The target was a bacterial DUF971 family protein.

Target sequence: MQNYIQVKKIWQENDRQLGIIWTDDRKDIFDVVVLRRKCPCALCIDEWTHEPKLKPEDVPETLRPLMIQSVGRYALNIQFDDGHTTGIYTFTYLRELADGA

Starting nanobody, numbered sequentially like the target: QVQLQESGGGLVQAGGSLRLSCAASGGTVSDLSMAWFRQAPGKAREFAAGIQRGGGSTDYEDSVKGRFTISRDNAKNTMYLQMNSLKPEDTAVYYCAADEGIILMSPDREELYDYWGKGTQVTVSS

Modelled complex:
């Protein structure tokens, strides 16, 4: 495995979508509702079973991000307007989500 | 829409100092990834210095490290480039650039910045 997947730029495409340009110049767009439903934190995913604790229907389709911050050079923290602030999405995870779409 | 206006350019003797200003409107400088680019006559525009959105992490072109300092003043919504120990080779038009996204890698790439000022001339005499 070469170096970890790297991100050049992250931006908010609109009220509902984030964009990422990777170091290989690929561009991916992510729906914030989808990101919220796939939040990897311990409140949303059981650490042991990896089963979802969050019901997708509990995430409103009108969800908006309140804050988007990088965590070092390896992850993104997203704070959502439903009050959820614990989501840390590694760039590897985001790349996997984009590949599996 | 973010708008950028540079000021502070001028004629200065080698060894002197200048401070460039980039006033922003339509956006908050702490929420922007920002950079200074420069273009000498007959040359491609090149990165000089950048400052990351939010966190204040900075990057510098090797030829200006230790002489140039990029900074922001949130109260004045303005980015600065302090240029010390100026050399004739620093003669260029200096452009302020900004983007609303978070630029984590390769801040020297012009295509990552959506907003640009008109530039301000810096001339360093020998």

Every structure and every effect on binding described here was predicted by computer rather than measured.

The first candidate carried I103L in the nanobody's CDR3 loop, where isoleucine rested against the target's K9. It scored below the starting design, and no reliable binding arrangement emerged. Leucine differs only in where it branches, so the loop seemed sensitive to shape.

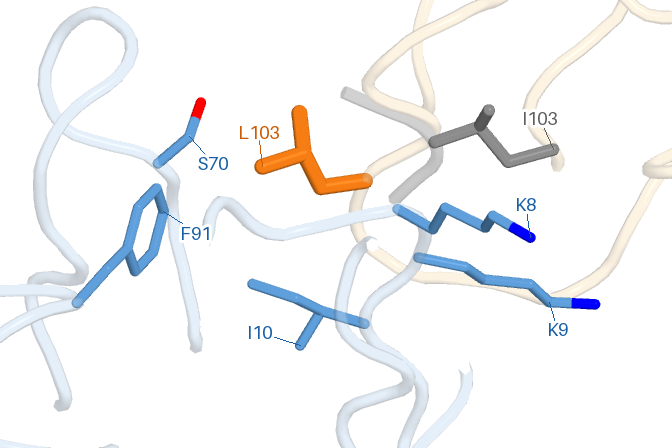
I103L near target K9 and I10, with the old side chain in gray, the new in orange and target residues in blue. Each close-up shows one of several predicted models, with close polar atoms joined by dashes; some don't hold up in repeat predictions, and the text doesn't count them.

G101V, L104F and L112A followed, also in CDR3. G101 grazed target I10 and W11, L104 met target V7 and F91 with backbone hydrogen bonds to K8 and R73, and L112 lay against and bonded to target K9. The candidate scored far below the start and could not be placed reliably. Added bulk or the shortened side chain at 112 may have been responsible.

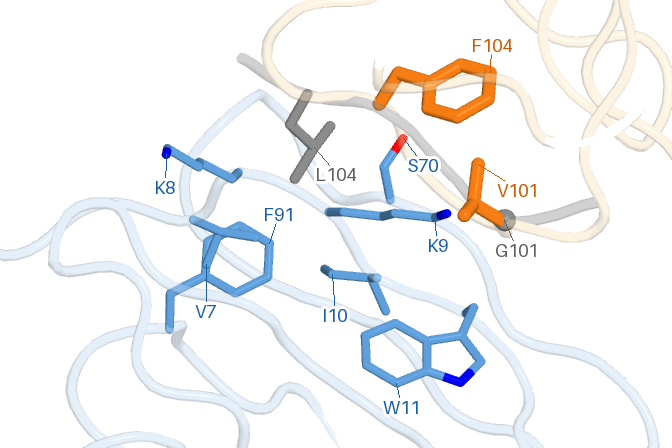
L104F and G101V among target V7, I10, W11 and F91.

Next, I103L was combined with G101A and S106Y, the last replacing a CDR3 serine that brushed target K8. This candidate scored above the start and became the working design. A101 leaned on target K9, and Y106 on target K8 and T23. L103 formed a backbone hydrogen bond with target I10 and nestled against I10, S70 and F91, while the nanobody's D59 gained a salt bridge to target R73. Since I103L alone had lowered the score, its effect evidently depended on its companions.

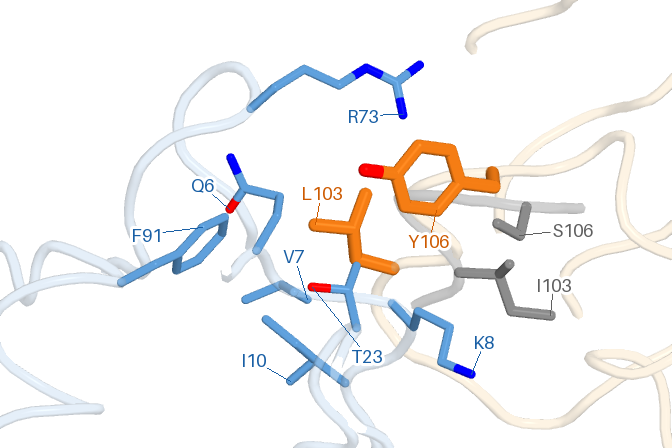
I103L and S106Y with target K8, I10, T23 and F91.

L104I altered a leucine that by then lay against target K9. It scored above the working design and was carried forward. I104 only skimmed target K8 and R73, so contacts did not explain the gain. Its branching next to the backbone may have favored an extended loop.

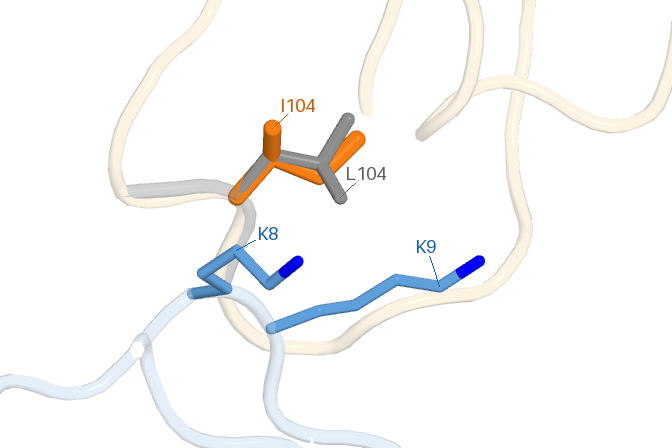
L104I beside target K8 and K9.

A101L, L103S and L112V changed the alanine against target K9, the leucine against target I10, S70 and F91, and the leucine whose backbone bonded to K9. The result fell far below the working design, without a dependable complex. Serine may have left a largely nonpolar patch uncovered, or leucine may have crowded position 101.

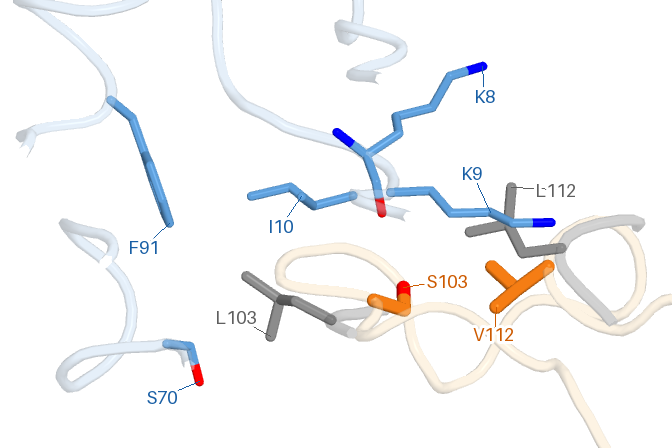
L103S and L112V on the earlier pose, near target K9, I10 and F91.

M105V replaced a CDR3 methionine that touched target V7, K8, R73 and F91, with backbone bonds to K8 and R73. It scored far below the working design. Valine kept both bonds but lay against only V7 and K8, suggesting that methionine's long, flexible side chain supplied necessary reach.

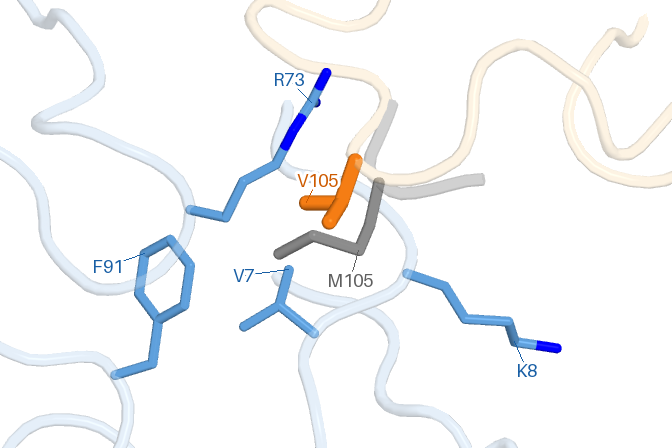
M105V with target V7, K8, R73 and F91.

R109Y, L112P and D114Y came together in CDR3. R109 sat near the like charge of target K8, L112 bonded to target K9, and D114 just reached K9. The score dropped far below the working design's. P112 kept the backbone bond, but neither tyrosine found a lasting partner, and the nanobody's I102 and M105 lost touch with target Q12 and F91, respectively. A distorted loop may have outweighed any relief of repulsion.

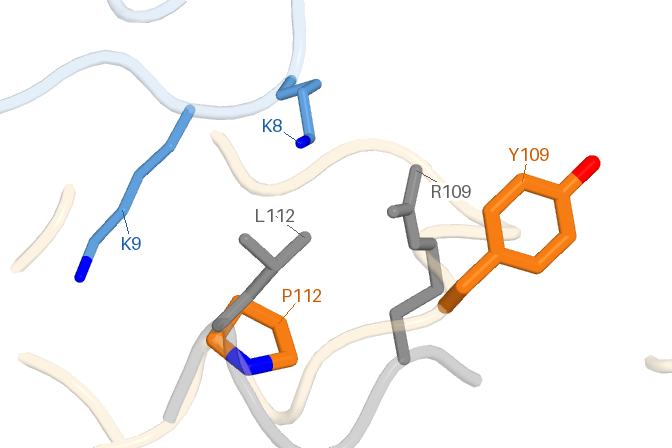
L112P and R109Y near target K8 and K9.

D99E, L103G and R109I altered the CDR3 aspartate salt-bridged to target K9, the leucine against target I10, and the arginine near target K8. Scoring far below the working design, this candidate had no trustworthy placement. Glycine removes a side chain and loosens the backbone, which plausibly unsettled the pairing with I10.

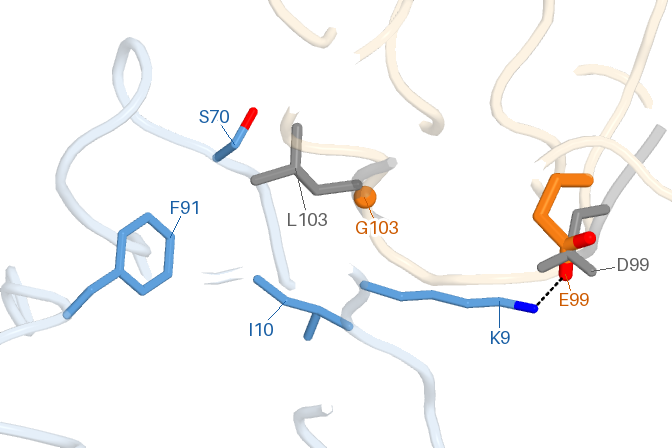
L103G and D99E with target K9, I10, S70 and F91.

D99E was then joined by I104W and D114Q, which replaced residues in light contact with target K8 and R73, and with target K9, respectively. The candidate scored below the working design and docked differently. W104 spread over a target surface including Q12, L18, P65, L66 and I68, and hydrogen-bonded to the backbone at D15 and L66, while E99 and Q114 had no stable partners. The new surface apparently did not repay the loss of the original arrangement.

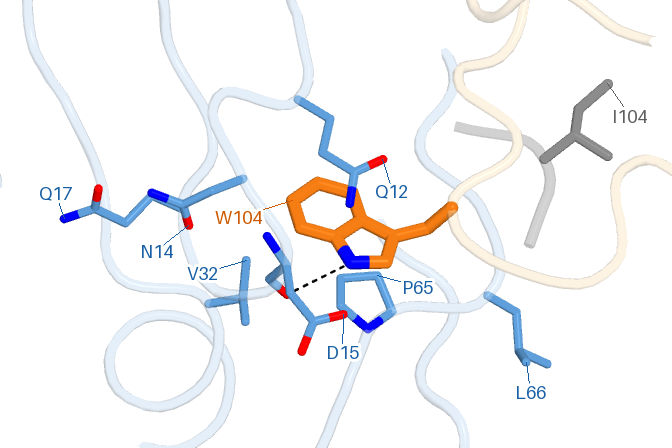
I104W near target Q12, D15, P65 and L66, with the old binder laid onto the new pose.

The next substitutions were I102L, R109K and D114T. I102, in CDR3, paired its backbone with target I10 and touched I10, W11, Q12 and I68, while R109 and D114 lay near target K8 and K9. This combination landed far below the working design. The nanobody shifted, L102 retained only I10, and L103 lost target I10 and F91 while moving against K9. Weaker anchoring at 102 may have let the loop slip.

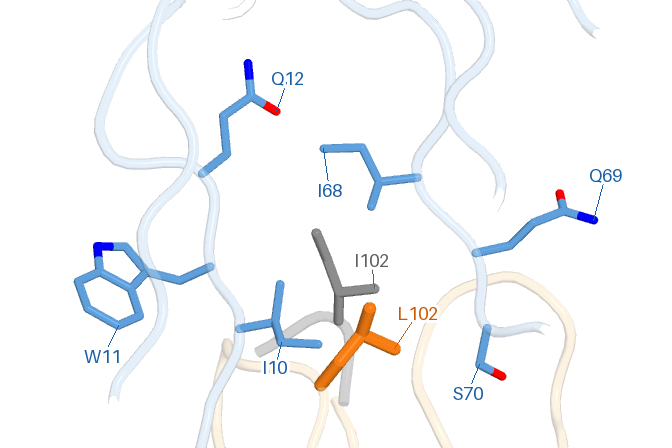
I102L with target I10, W11, Q12 and I68.

S57G, D99A and Y106F changed a CDR2 serine grazing target R73, the aspartate paired with target K9, and the tyrosine against target K8 and T23. They scored far below the working design and left the complex uncertain. Alanine cannot form a salt bridge, a likely cost, though the loss of either hydroxyl may have contributed.

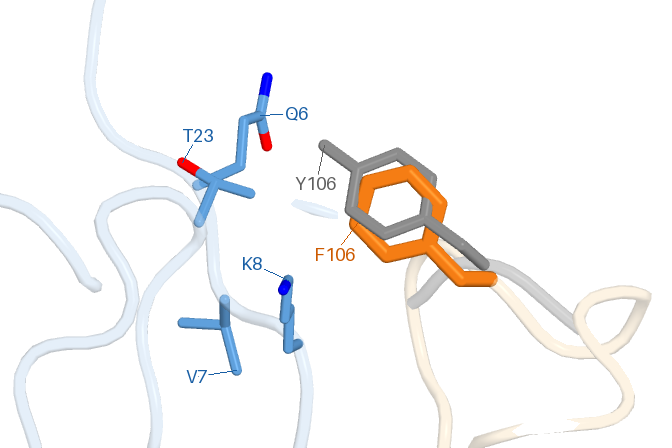
Y106F near target K8 and T23.

L103I, M105R and Y106R replaced residues lying against target I10, V7 and K8, respectively. The candidate came in far below the working design, with no credible docking. The added arginines may have been repelled by target K8 and R73.

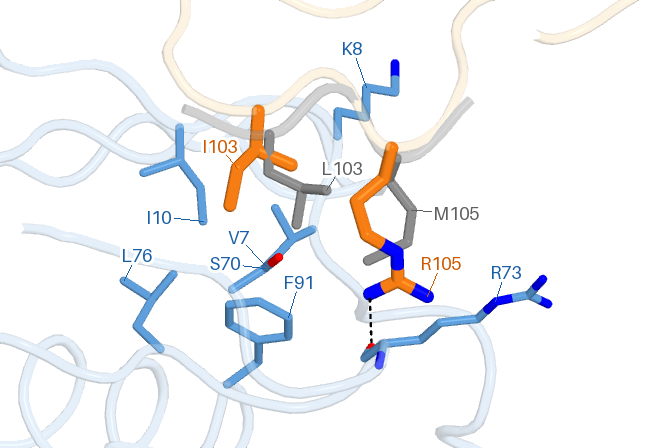
M105R and L103I among target V7, K8, I10 and R73.

A101P, Y106A and L112M altered the alanine and leucine at target K9 and the tyrosine against target K8 and T23. Their score was far below the working design's, and the placement was unreliable. Proline may have constrained the backbone unfavorably, while alanine gave up the broad surface of the ring.

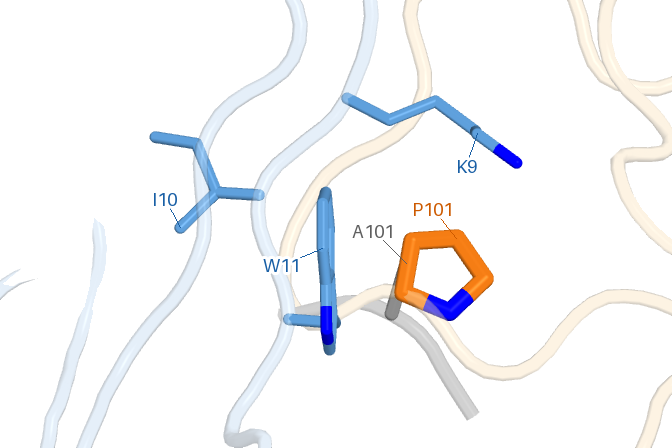
A101P beside target K9, I10 and W11.

D99H, A101I and L103I changed the salt-bridging and nonpolar partners of target K9, along with the leucine against target I10. This candidate scored far below the working design and yielded no convincing complex. Histidine lacks the negative charge, and isoleucine may have been too large at 101.

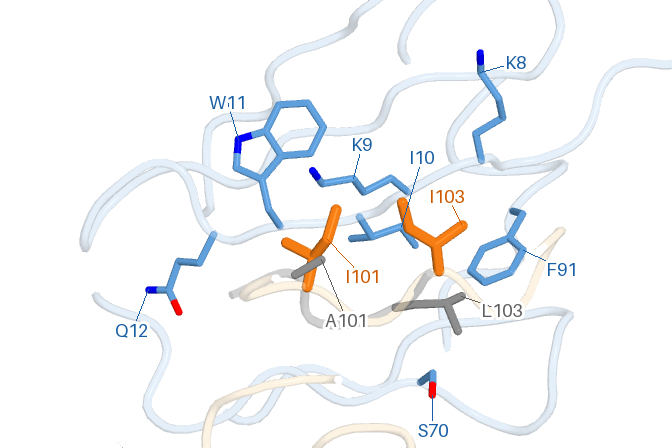
L103I and A101I on the earlier pose, near target K9, I10 and W11.

D59N, I104K and L112S affected the CDR2 salt bridge to target R73, a light contact with target K8 and R73, and the backbone bond to target K9. Together they scored far below the working design, and the binding arrangement was unresolved. Removing an acid and adding a lysine probably suited this positive surface poorly.

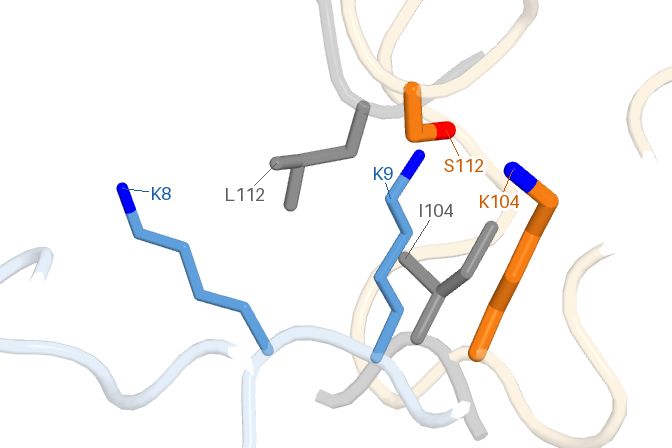
I104K and L112S near target K8 and K9.

D99S, L103I and Y106R replaced partners of target K9, of I10, and of K8 and T23. The outcome was below the working design. In a different docking, I103 met target I10 and W11 and paired its backbone with I68, R106 paired with target L66, and S99 made no lasting contact. Losing an acid and gaining an arginine may have steered the loop away from the lysines.

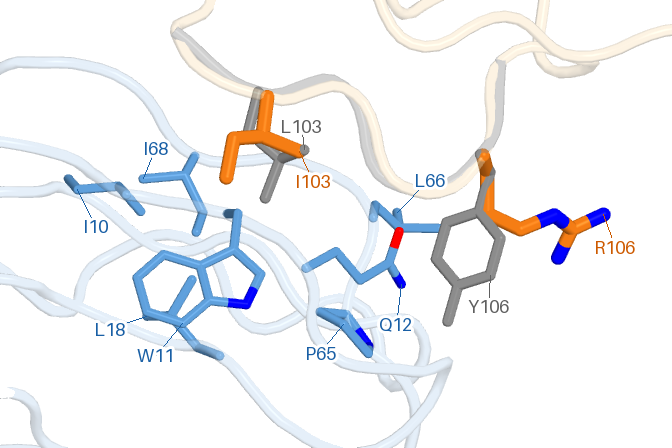
L103I and Y106R near target I10, L66 and I68, with the old binder laid onto the new pose.

E100D, I102W and R109Q were combined in CDR3. E100 had no persistent target contact, I102 touched target I10, W11, Q12 and I68, and R109 lay near target K8. The candidate scored above the working design and replaced it. W102 kept its predecessor's contacts, extended to target P65, L66 and M67, and hydrogen-bonded to Q12. Q109 only brushed K8, and D100 still had no steady partner. A101 gained target W11 and M105 gained target S70, although D59 and M105 lost their bonds to target R73 and L103 lost target F91. Wider coverage and reduced repulsion were both plausible causes, but neither was tested alone.

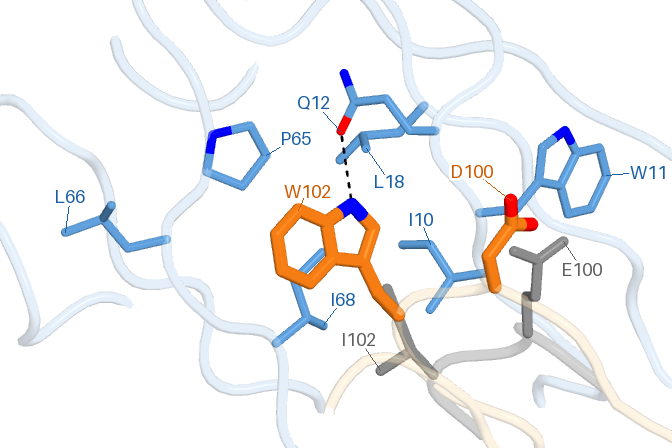
I102W and E100D with target W11, Q12, P65, L66 and I68.

L103F, I104L and L112F changed a leucine against target I10 and S70, an isoleucine skimming target K8 and K9, and a leucine now resting on both lysines. The score fell far below the working design's, with no secure placement. The rings may have been too bulky, and I104L reversed an earlier gain.

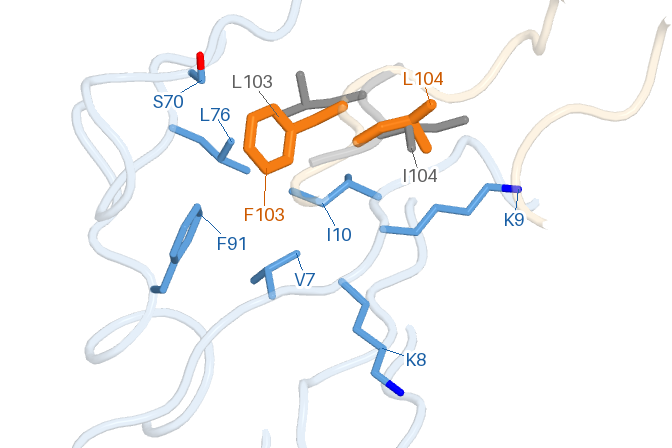
L103F and I104L among target K8, K9, I10 and S70.

L103F was also combined with I104W and M105Q, the last replacing methionine against target V7, K8 and S70. This candidate scored far below the working design and could not be docked dependably. Crowding by adjacent rings, or a polar amide next to V7, could have been the cause.

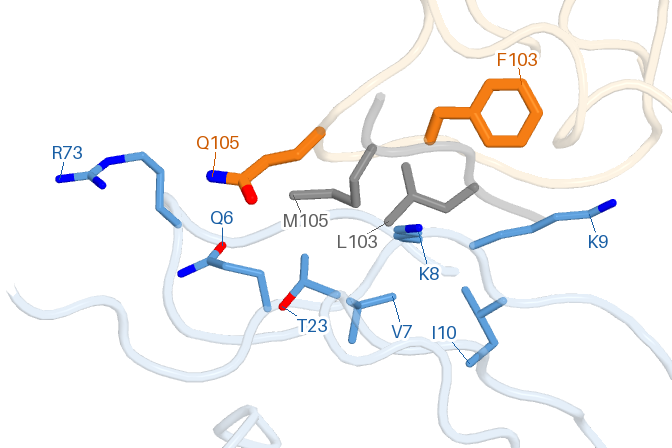
L103F and M105Q on the earlier pose, near target V7, K8 and I10.

The best design overall carried E100D, G101A, I102W, I103L, L104I, S106Y and R109Q. It scored far above the start, with a confidently predicted interface.

Final sequence: QVQLQESGGGLVQAGGSLRLSCAASGGTVSDLSMAWFRQAPGKAREFAAGIQRGGGSTDYEDSVKGRFTISRDNAKNTMYLQMNSLKPEDTAVYYCAADDAWLIMYPDQEELYDYWGKGTQVTVSS

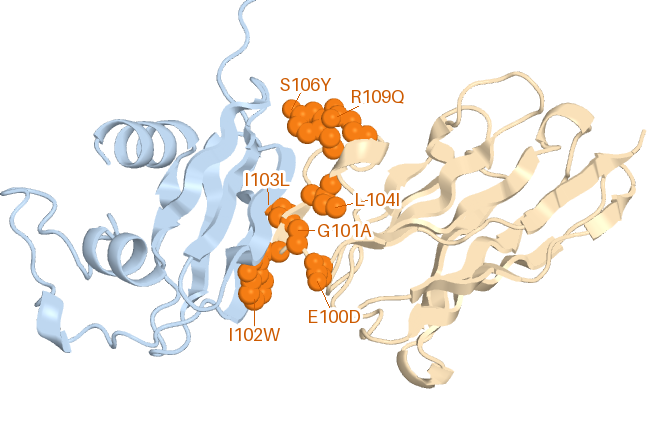
The final complex, with the target in pale blue, the nanobody in pale orange and the side chains that differ from the start as orange spheres.

For this target, the predictions favored a CDR3 loop lying along the target's K8–I10 strand, with backbone hydrogen bonds from nanobody positions 102 and 103 to I10 and from 105 to K8. The preferred side chains were a small alanine at 101, a broad tryptophan at 102 covering target W11, Q12 and P65–I68, leucine at 103 against target I10 and S70, a long methionine at 105 against target V7 and K8, and tyrosine at 106 reaching target T23. Isoleucine suited 104 despite little direct contact. Around the target's lysines, the predictions favored aspartates at 99 and 114, both finally salt-bridged to K9, with leucine at 112 and neutral glutamine at 109.

They disfavored shortening 105 to valine and, less certainly because these substitutions came in groups, replacing D99 or L112, enlarging 101, making 103 tiny or aromatic, and putting positive charge at 104–106.